The target is a type II toxin-antitoxin system VapC family toxin from Hymenobacter.

Target sequence: MPYVVLDTNIVLAYVRGHQPVMQVFEAAYPPQQYDYIISVVTRAEMYVLARCNNWGPSKTDKMNELLNSYLQVRVDSEPLFEAYAQIDEFGQKNPNPLRATTARHMGKNDLWIAATANLYGAALATADKDFDHLANHFFPLTYVSS

Starting minibinder sequence: MLSDEERQIAIKIVKEQIQIVKNKQIILLELEAKSKNSKEEWEIIEQFRKYNKVQAALREILKELQ

All structures and outcomes here are computed predictions, untested by experiment.

## Variant 1

Problem: In the binder's second helix, Gln55 rests against target Pro2. What does Gln55→Met do?

Solution: The swap is predicted to weaken binding, so the starting design remains the baseline. Methionine still touches Pro2, which suggests that a polar tip matters here as well as packing.

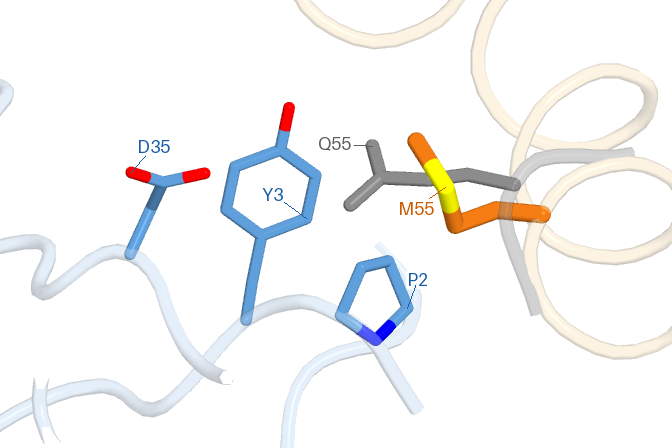
Gln55→Met is shown with the old side chain gray, the new one orange, and target Pro2, Tyr3 and Asp35 blue. Here and below, any dashes link polar atoms that lie close in one sampled model; the description keeps to bonds found in a majority of the models.

## Variant 2

Problem: Second-helix Arg49 touches target Leu119 and hydrogen-bonds to its backbone. How does Arg49→Met fare?

Solution: Predicted binding is essentially unchanged, and the baseline stays. Methionine lies against target Tyr120 and Gly121 instead, so new packing may offset the lost hydrogen bond.

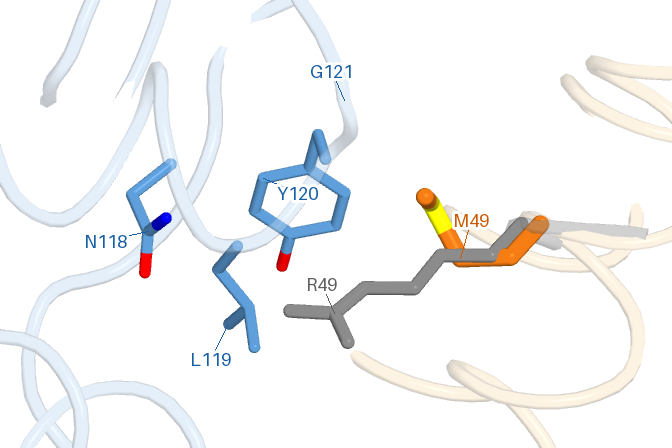
Arg49→Met appears with target Leu119, Tyr120 and Gly121.

## Variant 3

Problem: Glu32, in the binder's first helix, packs against target Tyr120 and hydrogen-bonds to it. What follows from Glu32→Asn?

Solution: Expected binding is about the same, and Glu32 is retained. The shorter asparagine loses the packing but keeps the hydrogen bond, perhaps the more useful contact.

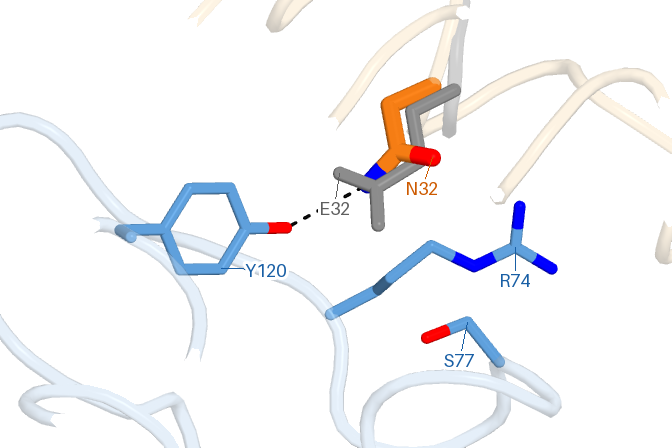
Glu32→Asn is drawn beside target Arg74, Ser77 and Tyr120.

## Variant 4

Problem: Second-helix Glu41 contacts target Ser77 and Pro79 and hydrogen-bonds to the backbone of target Glu78. What is the effect of Glu41→Gln?

Solution: It is predicted to improve binding and joins the baseline. Glutamine keeps those contacts, while binder Glu32 gains a hydrogen bond to Ser77 and binder Trp42 reaches target Leu119. Removing a negative charge beside Glu78 plausibly eases repulsion.

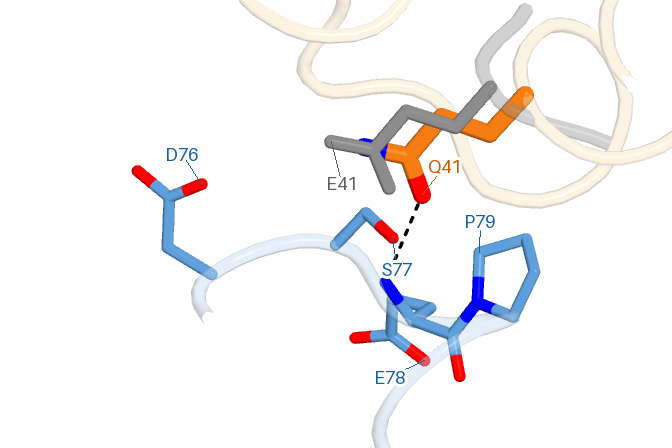
Glu41→Gln is shown with target Asp76, Ser77, Glu78 and Pro79.

## Variant 5

Problem: Second-helix Asn52 sits against target Pro2 and Tyr3 and hydrogen-bonds to the backbone of target Tyr120. What happens with Asn52→Lys?

Solution: Predicted binding is greatly reduced, and the swap is dropped. The binder cannot be placed reliably, so its contacts are unknown. Long, charged lysine may not fit where a short amide meets the backbone.

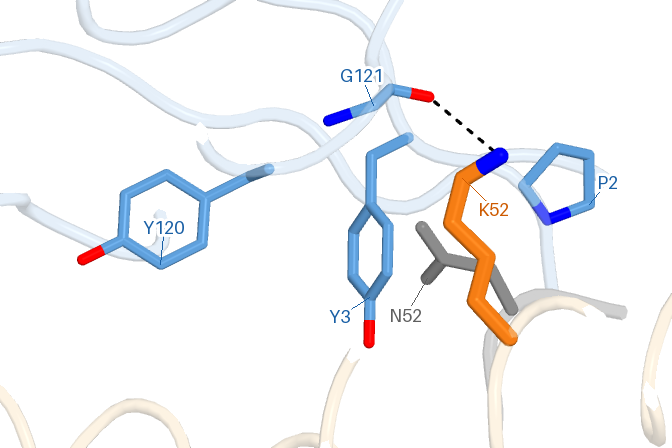
Asn52→Lys appears among target Pro2, Tyr3 and Tyr120.

## Variant 6

Problem: First-helix Gln25 both touches and hydrogen-bonds to target Tyr3. How does Gln25→Arg compare?

Solution: This variant is expected to be a much weaker binder, so Gln25 stays. No trustworthy bound arrangement emerges. Arginine's extra length or charge may disrupt the fit against Tyr3.

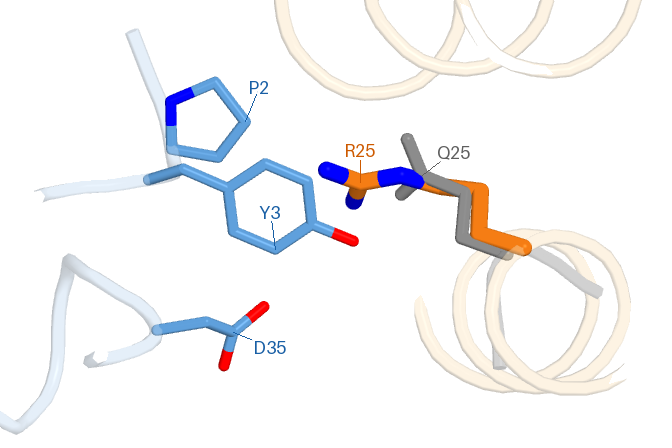
Gln25→Arg is drawn with target Pro2, Tyr3 and Asp35.

## Variant 7

Problem: Second-helix Arg59 hydrogen-bonds to the target backbone at Gln32 and Gln33 and leans on the latter. What does Arg59→Tyr do?

Solution: It is predicted to impair binding and is discarded. Tyrosine still touches Gln33, but the backbone bonds vanish and binder Asn52 loses contact with target Tyr3. A rigid ring probably reaches backbone oxygens less readily than flexible arginine.

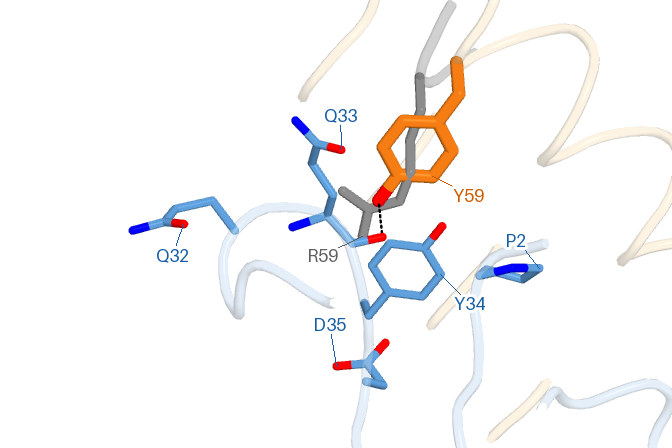
Arg59→Tyr is shown near target Gln32 and Gln33.

## Variant 8

Problem: Second-helix Phe48 lies against target Tyr3 and Tyr120. What comes of Phe48→Thr?

Solution: The variant underperforms severely in silico, leaving the baseline as it is. Its position on the target is uncertain, but small threonine presumably cannot span the two tyrosines as an aromatic ring does.

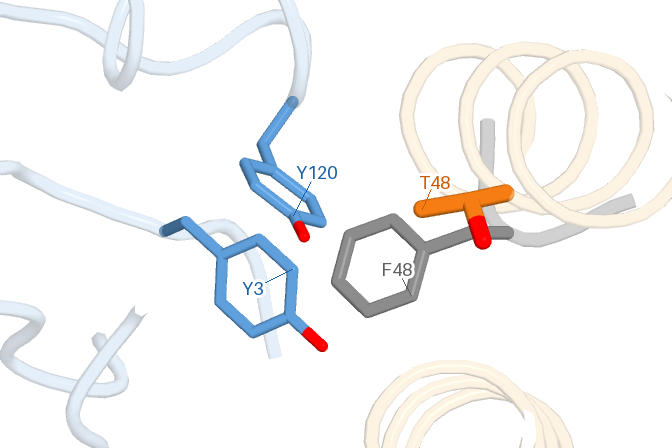
Phe48→Thr appears with target Tyr3 and Tyr120.

## Variant 9

Problem: Binder Gln55 touches target Pro2. What is the result of Gln55→Arg?

Solution: The swap is predicted to strengthen binding and is carried forward. Arginine keeps the Pro2 contact, adding a hydrogen bond to target Tyr3 and a salt bridge to target Asp35. These polar links, which methionine does not make, likely explain the gain.

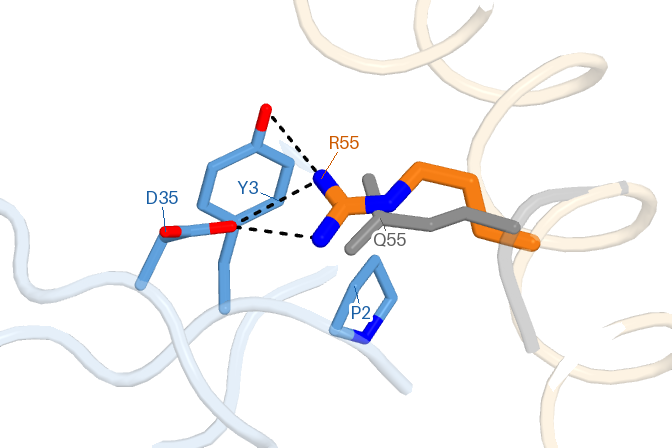
Gln55→Arg is drawn beside target Pro2, Tyr3 and Asp35.

## Variant 10

Problem: In the second helix, Ser38 touches and hydrogen-bonds to target Glu78, while Arg59 rests on target Gln33. How does Ser38→Tyr/Arg59→Asp fare?

Solution: Predicted binding is sharply reduced, and neither swap is kept. Tyrosine contacts target Glu78 and Pro79 without the hydrogen bond, and aspartate only grazes target Pro2 and Gln33. Either loss could be responsible.

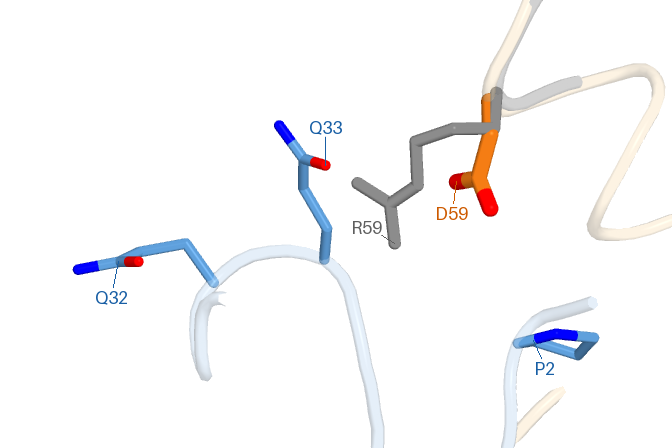
Arg59→Asp is shown with target Pro2, Gln32 and Gln33.

## Variant 11

Problem: Second-helix Trp42 lies on target Pro79 and Glu82. What does Trp42→Tyr change?

Solution: The variant performs about equally in silico, and Trp42 remains. Tyrosine retains only the Pro79 contact, suggesting that a smaller aromatic ring suffices.

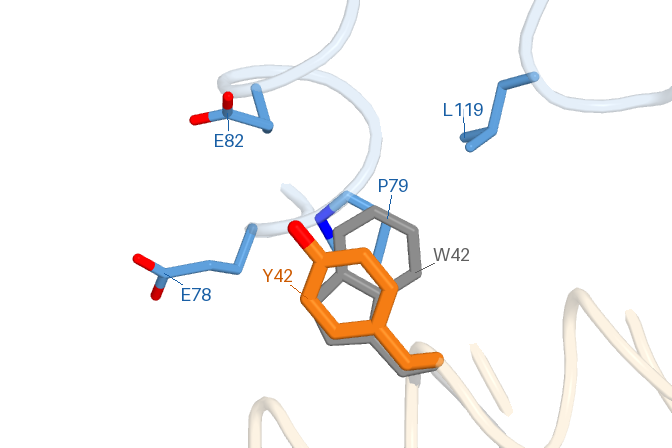
Trp42→Tyr appears near target Pro79 and Glu82.

## Variant 12

Problem: Second-helix Ile45 nestles among target Pro79, Leu119 and Tyr120. What follows from Ile45→Leu?

Solution: A weaker binder is expected, so Ile45 stays. Leucine touches the same residues, and binder Asn52 gains a hydrogen bond to the backbone of target Gly121. However, binder Glu32 loses its hydrogen bond to target Ser77 and its packing against Tyr120. Different branching may shift how the helices sit.

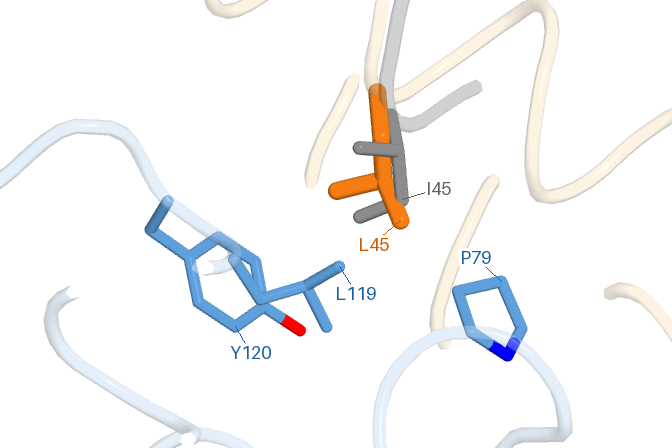
Ile45→Leu is drawn among target Pro79, Leu119 and Tyr120.

## Variant 13

Problem: In the second helix, Arg49 contacts target Leu119 and bonds to its backbone, while Ala56 just brushes target Met1. What does Arg49→Ile/Ala56→Ser do?

Solution: The pair outperforms the baseline in silico, and both swaps are adopted. Isoleucine packs against target Tyr120, and serine hydrogen-bonds to the Met1 backbone. Both the hydrophobic contact and the added hydroxyl could help, but neither swap is tested alone.

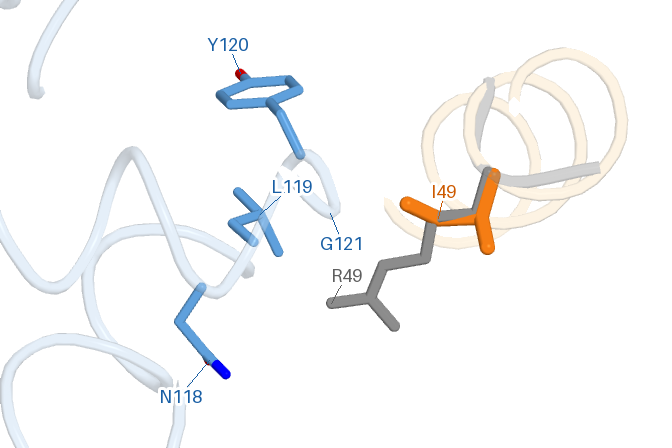
Arg49→Ile is shown beside target Leu119 and Tyr120.

## Variant 14

Problem: Binder Gln41 meets target Ser77, Pro79 and the Glu78 backbone, while binder Phe48 bridges target Tyr3 and Tyr120. How does Gln41→Val/Phe48→Glu compare?

Solution: The pair is predicted to impair binding greatly and is rejected. With no dependable model of the complex, the cause is uncertain. Valine's side chain cannot hydrogen-bond, and glutamate would bring charge into an aromatic patch.

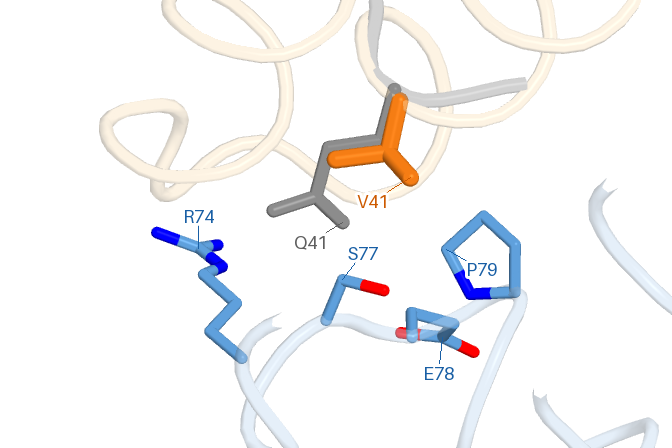
Gln41→Val is overlaid on the baseline pose with target Ser77, Glu78 and Pro79.

## Variant 15

Problem: Binder Gln25 lies against target Tyr3 and hydrogen-bonds to it. What happens with Gln25→Phe?

Solution: The swap is predicted to weaken binding drastically and is set aside. The binder's placement is unresolved. Phenylalanine cannot make the hydrogen bond, and together with the arginine result this suggests a need for a modestly sized, neutral polar group.

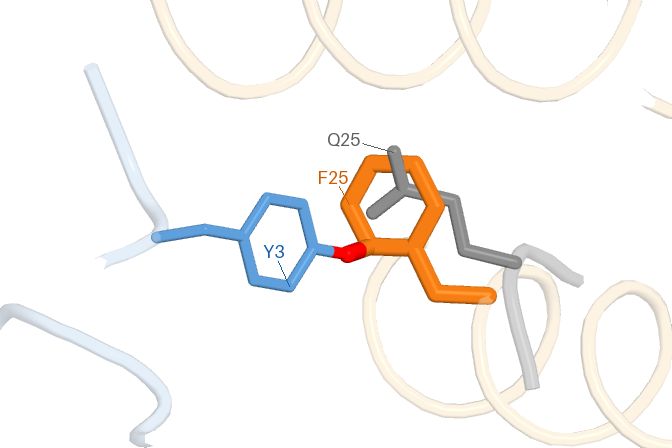
Gln25→Phe appears with target Tyr3.

## Variant 16

Problem: Binder Phe48 contacts target Tyr3 and Tyr120, while binder Arg59 touches target Gln33 and bonds to the Gln32 backbone. What comes of Phe48→Tyr/Arg59→His?

Solution: A far weaker binder is expected, and the baseline stands. The prediction settles on no reliable arrangement. The added hydroxyl may crowd the target tyrosines, or histidine may fall short of the backbone, but the effects cannot be separated.

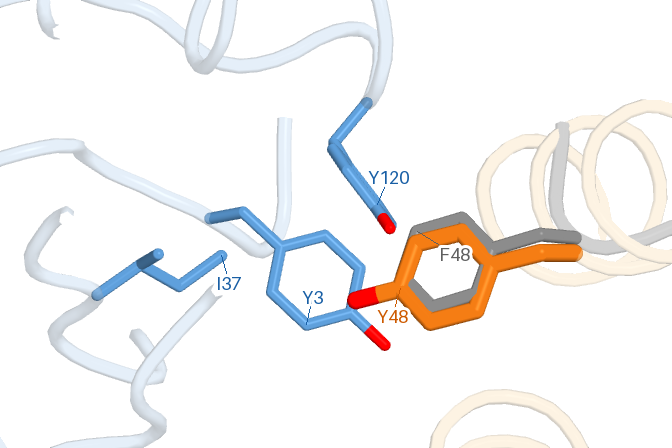
Phe48→Tyr is drawn with target Tyr3, Ile37 and Tyr120.

## What the target wants

The best design carries Glu41→Gln/Arg49→Ile/Gln55→Arg/Ala56→Ser. It far outperforms the start in silico, with a confidently predicted interface.

Final sequence: MLSDEERQIAIKIVKEQIQIVKNKQIILLELEAKSKNSKEQWEIIEQFIKYNKVRSALREILKELQ

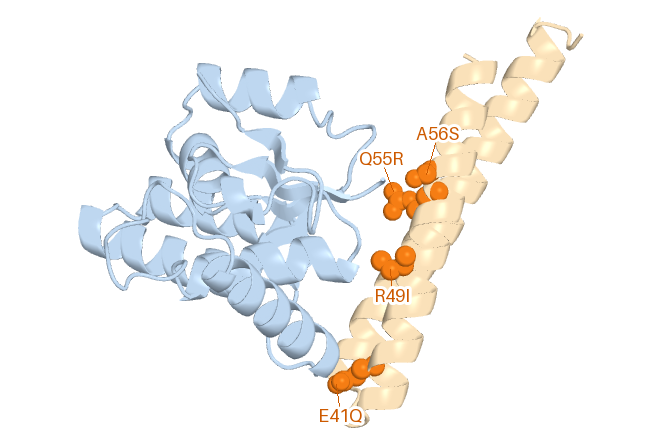
The final complex shows the target in pale blue, the binder in pale orange and the changed side chains as orange spheres.

The predictions favor a hydrophobic center, with binder Phe48 against target Tyr3 and Tyr120 and binder Ile45 against target Pro79, Leu119 and Tyr120. Around it, they favor neutral amides at binder positions 25, 41 and 52, an arginine at 55 reaching target Asp35, and another at 59 reaching the target backbone. Binder Ile49 and Ser56 are favored as a pair, while positions 32 and 42 tolerate asparagine and tyrosine, respectively.

They disfavor bulky replacements for binder Gln25, lysine at 52 and threonine at 48 most strongly, and also count against leucine at 45, methionine at 55 and tyrosine at 59.